Client: The target is a protein kinase from Eggerthella: MSDFKEIAVRNRQNGVSGEQTGRDLFALSPNGPLEDVVEALAFAGFPPRDTIMGATQYSTSLYPGESEYTHRQVIIDKMKAVGYPANEVDDAVADIWRG

The starting nanobody is: EVQLVESGGGLVQPGGSLRLSCAASGFTFSSYLMAWYRQAPGKGRELVAGINVYGSTVYADSVKGRFTISRDNAKNTLYLQMNSLRPEDTAVYYCAALPWAPYGPSLGSSYWGQGTLVTVSS

Co-folded model of the target and the binder:
């Protein structure tokens, strides 16, 4: 948990994307939970798009063989719970997942 | 002009407590992720604790349960309560303001104080 936030802060300060941060977090700890990934990216101040992309990258690695859409609602709900404005989460989801 | 001024360091016996303060000015304090870092002699600077704009916190594993970070946005002040201090906590402690901009480009510099020495020794 704390390692995720430390990595996310370091990556954010170094200009590393949310998507790459999701990969870095999985390389460190491939055991979830996915909500901790969302919380760490939000803590570090990643834009909503970056948090969605990083959490999706982590989720795809954690659950190989599942659709990337299986866990999208968990990501959305956690993002809103950790303080992202709901309209901004919904806008980013519409942009990324146009579905 | 941005300033971060740490205070509250000193010499303390193992098991003791100290409270560090960091007075901030020259930037919008409430919009920054605030953090304490430390650097022991011969070692790299490491994150001790951080607190974001929403009040969410992070702690290094070595300090969990002993240290508490807090911020007072009305006073532009960051705090670190350090309890059950150990010789391994001996370091220069730095206040840092890290850019935090989830809705736009990450424009802006990180700001650092000059540090306050904490020595934990018998």
């Amino acid at each position: 948990m704390s390692d995720f936030k430390e990595i996310a802060v370091r990556n954010r300060q170094n200009g590393v994307s949310g998507e790459q941060t999701g990969r870095d977090l999985f390389a460190l700890s491939p055991n979830g939970p996915l909500e901790d990934v969302v919380e760490a990216l939000a803590f570090a101040g990643f834009p909503p798009r970056d948090t969605i992309m990083g959490a999706t990258q982590y989720s795809t690695s954690l659950y190989p063989g599942e659709s990337e859409y299986t866990h999208r609602q968990v990501i959305i709900d956690k993002m809103k719970a950790v303080g992202y404005p709901a309209n901004e989460v919904d806008d980013a989801v519409a942009d990324i997942w146009r579905g | 002009e941005v300033q971060l001024v740490e205070s509250g360091g000193g010499l303390v016996q193992p098991g003791g407590s100290l409270r560090l303060s960091c007075a901030a000015s020259g930037f919008t304090f409430s919009s920054y992720l605030m953090a304490w870092y430390r650097q022991a002699p011969g070692k790299g600077r490491e994150l001790v604790a951080g607190i974001n704009v929403y009040g969410s916190t992070v702690y290094a594993d070595s300090v969990k349960g002993r240290f508490t970070i807090s911020r007072d946005n009305a006073k532009n002040t960051l705090y670190l309560q350090m309890n059950s201090l150990r010789p391994e906590d001996t370091a220069v402690y730095y206040c840092a303001a890290l850019p935090w901009a989830p809705y736009g480009p990450s424009l802006g510099s990180s700001y650092w104080g000059q540090g306050t020495l904490v020595t934990v020794s018998s």

Consultant: All structures and binding effects discussed here are computed predictions, not experimental findings.

Client: Numbering each chain sequentially, what happens with A101G and P102I in the binder's CDR3?

Consultant: This mutant is predicted to bind more weakly than the start. Binder P102 rests against target Y84, while A101 only grazes target R12, G45 and P47. The mutant has no reliable pose. Adding glycine and removing proline could both loosen the loop, but their effects cannot be separated.

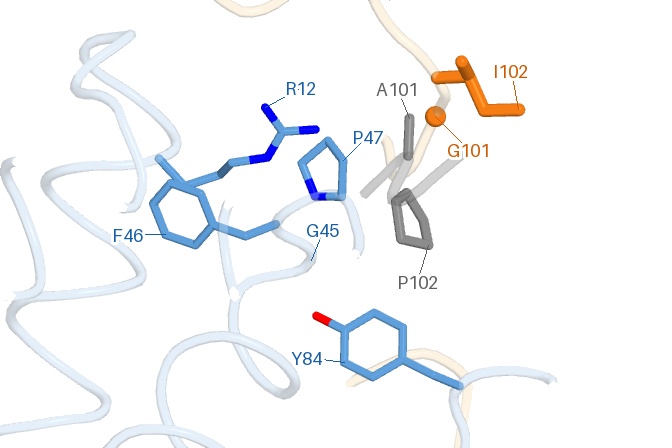
A101G and P102I overlaid on the earlier pose, with old side chains gray, new ones orange and target R12, G45, P47 and Y84 blue. Here and below, any dashes link polar atoms that lie close in one sampled model; the text follows the consensus of the predictions, so the two can differ.

Client: What about V58I in CDR2 with Y103K in CDR3?

Consultant: The predicted effect is negative. Binder V58 sits against target S2, K5 and F43, and binder Y103 against target P85 and E88. Isoleucine may crowd the first site, or lysine may be a poor substitute for a flat ring at the second, though the new contacts are uncertain.

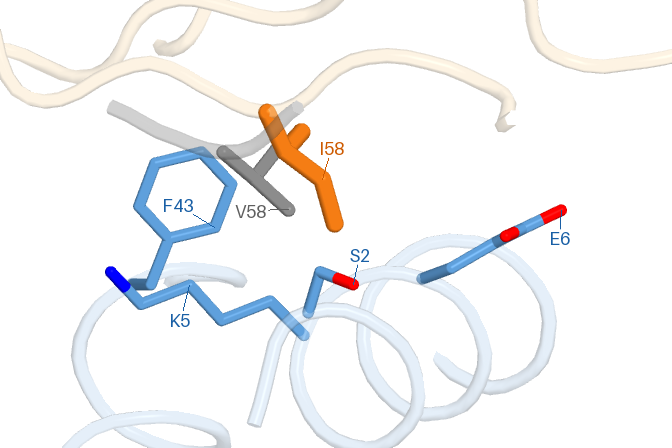
V58I beside target S2, K5, E6 and F43.

Client: And L33I in CDR1 together with V58K?

Consultant: That brings a large predicted loss. Both original side chains touch target F43, and L33 also meets target V9. The mutant cannot be placed confidently, but altered branching at 33 and a positive charge near target K5 are both plausible costs.

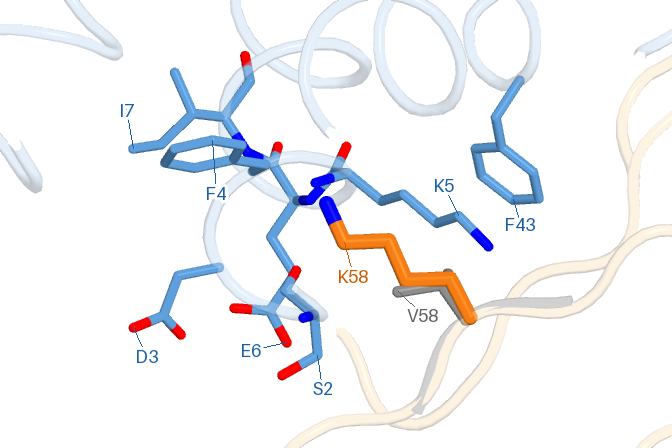
V58K overlaid on the earlier pose, near target S2, K5, E6 and F43.

Client: How does N52V in CDR2 fare?

Consultant: Predicted binding is much weaker. Binder N52 also lies against target F43. Valine might seem a natural partner for that ring, so the result suggests that asparagine's shape or polar amide matters more than added hydrophobicity. There is no dependable pose to settle it.

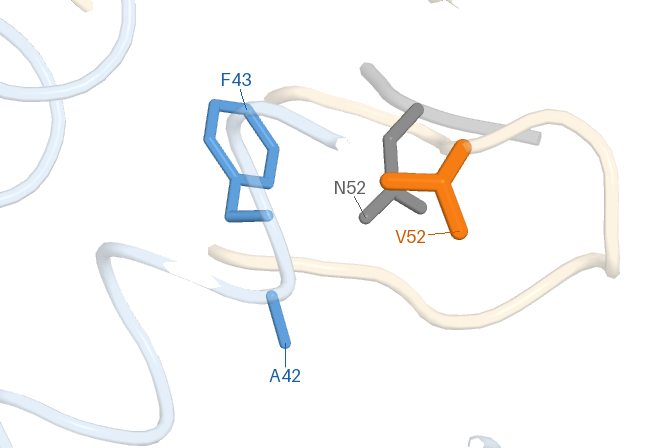
N52V beside target A42 and F43.

Client: What does A101N do in CDR3?

Consultant: It is expected to be a weaker binder, so the start remains the running best. The alanine lies just within reach of target R12, G45 and P47. A larger, polar group may fit poorly there, although the mutant's placement is unresolved.

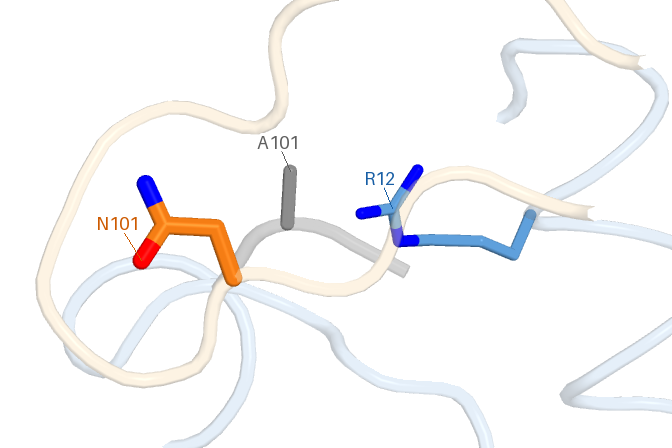
A101N beside target R12.

Client: And Y103M in the same loop?

Consultant: This is a predicted loss. Tyrosine offers a flat face to target P85 and also touches E88. Methionine's contacts are uncertain, but like the earlier lysine it is flexible and lacks a ring, which suggests a preference for aromatic packing against the proline.

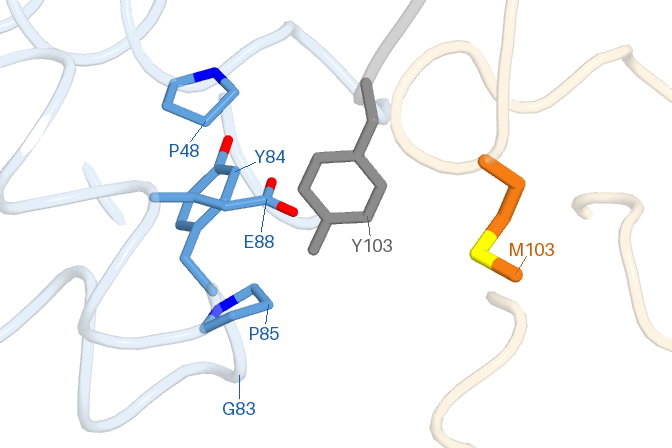
Y103M overlaid on the earlier pose, near target Y84, P85 and E88.

Client: What comes of Y54W in CDR2?

Consultant: It is predicted to bind much more tightly and becomes the running best. Tyrosine touches target G83 and hydrogen bonds to its backbone. Tryptophan gives up that bond but spreads across target A42, V82, G83 and Y84, and the broader packing probably outweighs the loss.

Elsewhere, binder L33 reaches target A44, and the backbone of binder P99 hydrogen bonds to target R12. Binder W100 trades its bond to the target F43 backbone for packing against that residue, while binder Y103 leaves target E88.

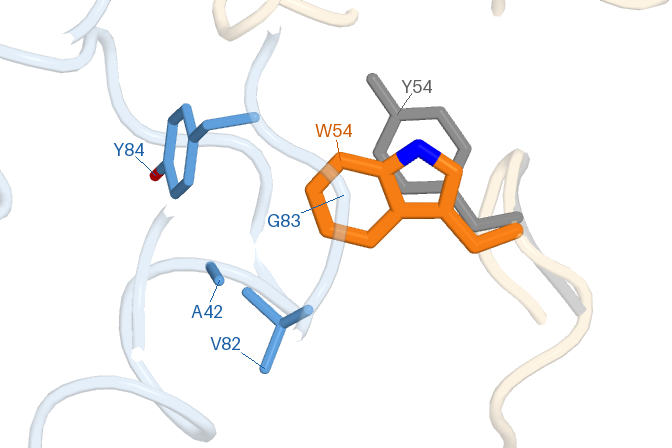
Y54W beside target A42, V82, G83 and Y84.

Client: With W54 carried forward, what does V58D do?

Consultant: The predicted effect is strongly negative. Aspartate keeps valine's contacts with target K5 and F43 and adds S2, but forms no salt bridge with the lysine. Partly burying a charge beside F43 is probably costly. CDR3 also shifts, losing the hydrogen bonds from binder P99 to target R12 and from binder A101 to target G45.

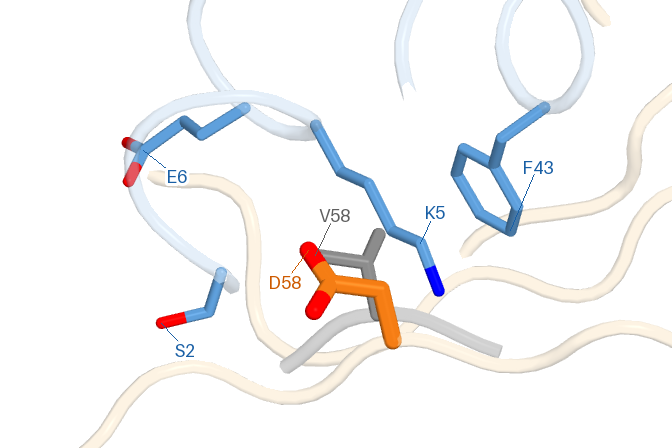
V58D beside target S2, K5, E6 and F43.

Client: How about I51V and W54L, both in CDR2?

Consultant: This mutant is expected to be a far weaker binder. Position 51 only brushes target F43 with either residue. At 54, tryptophan's broad coverage shrinks to glancing contact with target V82 and G83. Leucine seems too small to span the patch, though a contribution from I51V cannot be excluded.

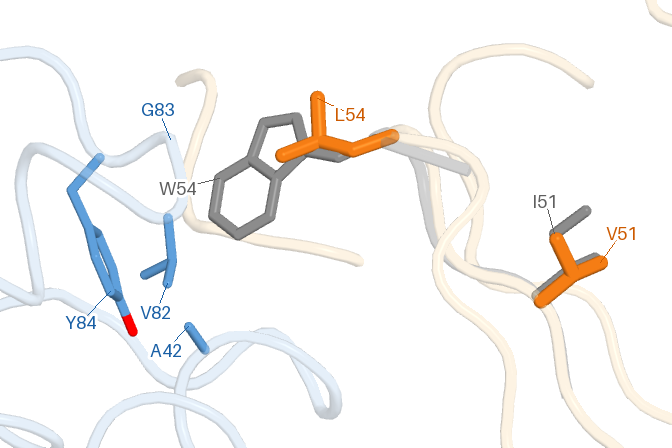
W54L and I51V with target A42, V82, G83 and Y84.

Client: What about L33V in CDR1 with G50M in CDR2?

Consultant: The predicted loss is large. In the running best, L33 lies against target F43 and A44, and G50 just reaches F43. Valine could leave a gap and methionine could crowd the ring, but without a trustworthy pose both ideas remain conjecture.

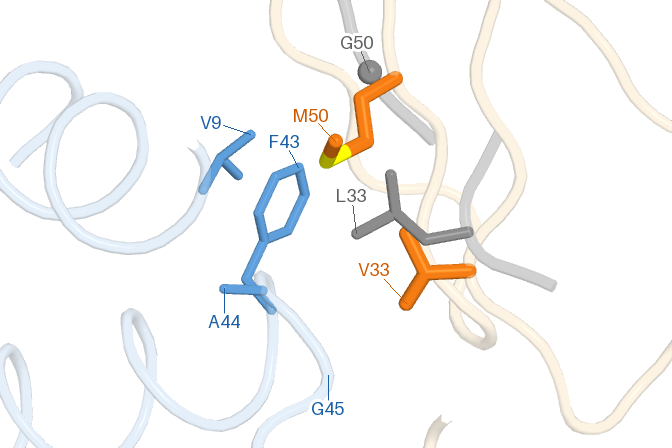
L33V and G50M with target V9, F43, A44 and G45.

Client: And L33I by itself?

Consultant: It is predicted to bind far more weakly. Isoleucine matches leucine in size but branches closer to the backbone, so the fit against target F43 and A44 appears to depend on shape. Its new contacts are uncertain. This mutation could also account for the earlier loss alongside V58K, leaving that lysine's own effect unknown.

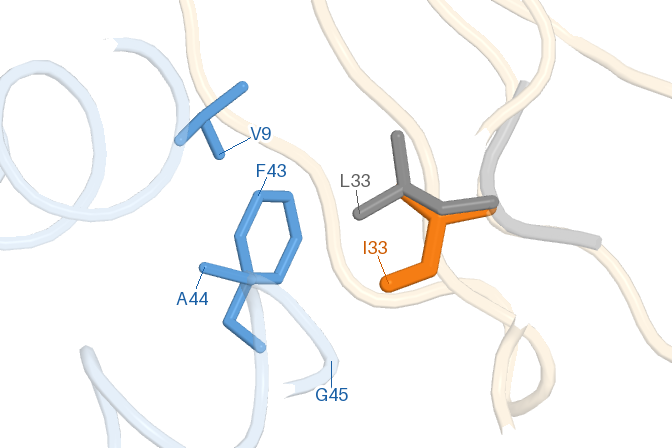
L33I beside target V9, F43, A44 and G45.

Client: What happens with W100Y and G104L in CDR3?

Consultant: Predicted binding is much weaker. Tyrosine keeps tryptophan's contacts with target F43 and G45, adds A44, and hydrogen bonds to the backbone of A42 and F43. Binder G104 grazes target E88, whereas leucine finds no steady partner.

Meanwhile, binder N52 loses a hydrogen bond to the target F43 backbone, and binder Y103 comes away from target P85. Tyrosine may compete with N52, or leucine may distort the loop. Either way, new hydrogen bonds do not guarantee a predicted gain.

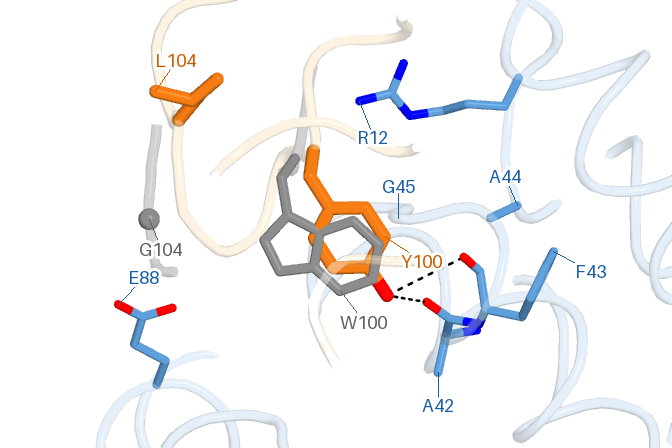
W100Y and G104L with target A42, F43, A44, G45 and E88.

Client: How does L33Y in CDR1 fare?

Consultant: The predicted effect is strongly negative, and no clear pose emerges. Tyrosine may be too bulky for the space beside target F43 and A44. Taken with the isoleucine and valine mutants, this points to a site suited to leucine's particular length and branching.

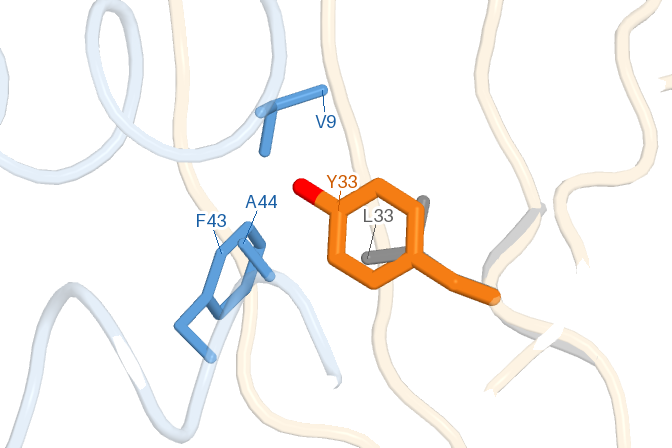
L33Y overlaid on the earlier pose, near target V9, F43 and A44.

Client: What about L98I with W100F in CDR3?

Consultant: This mutant is expected to be a stronger binder and becomes the running best. Isoleucine keeps leucine's contacts with target R12 and Q13. Phenylalanine lies over target A44 and G45, where tryptophan covers F43 and G45, and binder L33 regains target V9. A compact ring with no hydrogen-bond donor may settle more easily here, but neither mutation can take the credit alone.

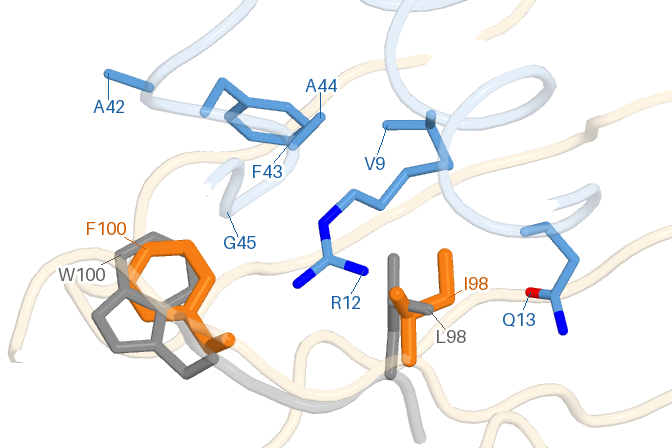
W100F and L98I with target V9, R12, Q13, F43, A44 and G45.

Client: Keeping those two, what does G104S do in CDR3?

Consultant: Predicted binding is essentially unchanged, so glycine stays. It only skims target E88, and serine has no lasting target contact. Binder Y37 and the T57 backbone gain hydrogen bonds to target Q13 and K5 respectively. However, binder I98 loses target R12, and binder P102 slides from target Y84 to P85. These shifts may cancel out.

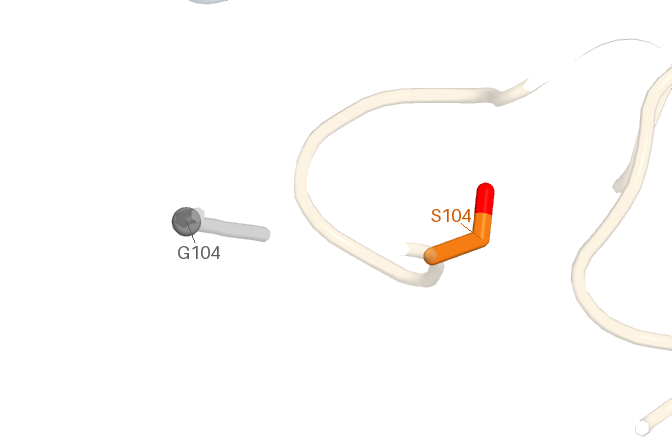
G104S with the earlier binder overlaid on the new pose and no target residue near enough to draw.

Client: And W54F in CDR2 with F100S in CDR3?

Consultant: Together they give a large predicted loss. Binder W54 covers target A42, V82 and G83, but phenylalanine reaches only G83. Serine at 100 replaces ring packing on target A44 and G45 with faint contact at R12 and G45. Binder N52 also loses its hydrogen bond to target F43, and binder I98 its contact with target R12. Both smaller side chains cover less surface, so either could be responsible.

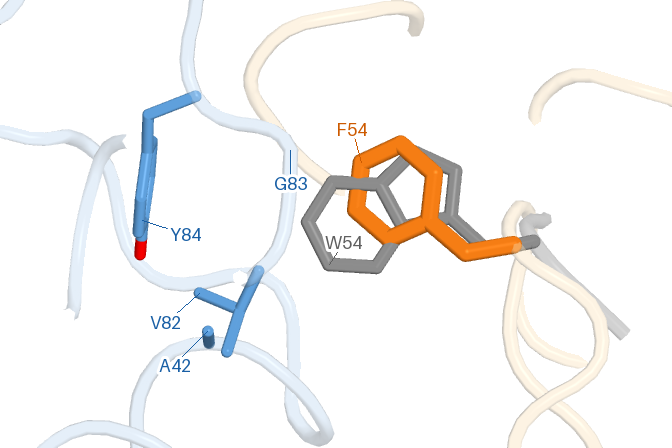
W54F beside target A42, V82, G83 and Y84.

Client: Which design is best overall?

Consultant: The one carrying Y54W, L98I and W100F. It is predicted to bind much more tightly than the start, with a confidently modelled interface.

Its sequence is: EVQLVESGGGLVQPGGSLRLSCAASGFTFSSYLMAWYRQAPGKGRELVAGINVWGSTVYADSVKGRFTISRDNAKNTLYLQMNSLRPEDTAVYYCAAIPFAPYGPSLGSSYWGQGTLVTVSS

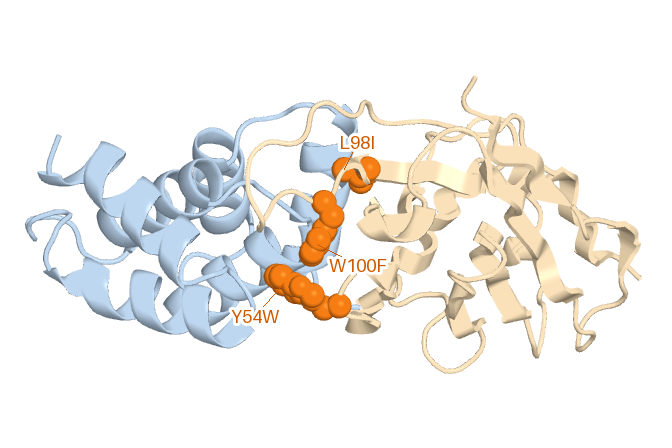
The final complex, with the target pale blue, the binder pale orange and the Y54W, L98I and W100F side chains as orange spheres.

Client: What does this target want from a binder?

Consultant: The predictions favor a close fit around target F43. On the binder, that means leucine at 33, a small nonpolar valine at 58, and asparagine at 52 to hydrogen bond with the F43 backbone. They also favor a broad aromatic at binder position 54, across target A42, V82 and G83, where tryptophan gives the only predicted gain traceable to a single mutation.

In CDR3, they favor I98 and F100 as a pair, the first against target R12 and Q13, the second over target A44 and G45. The backbones of binder P99 and A101 hydrogen bond to target R12 and G45, while the rings of binder P102 and Y103 meet target Y84 and P85.

They argue against reshaping L33, or putting valine at 52, aspartate at 58, asparagine at 101 or a flexible chain at 103. Shrinking W54 or removing the ring at 100 also looks unfavorable, though that evidence comes only from paired mutations.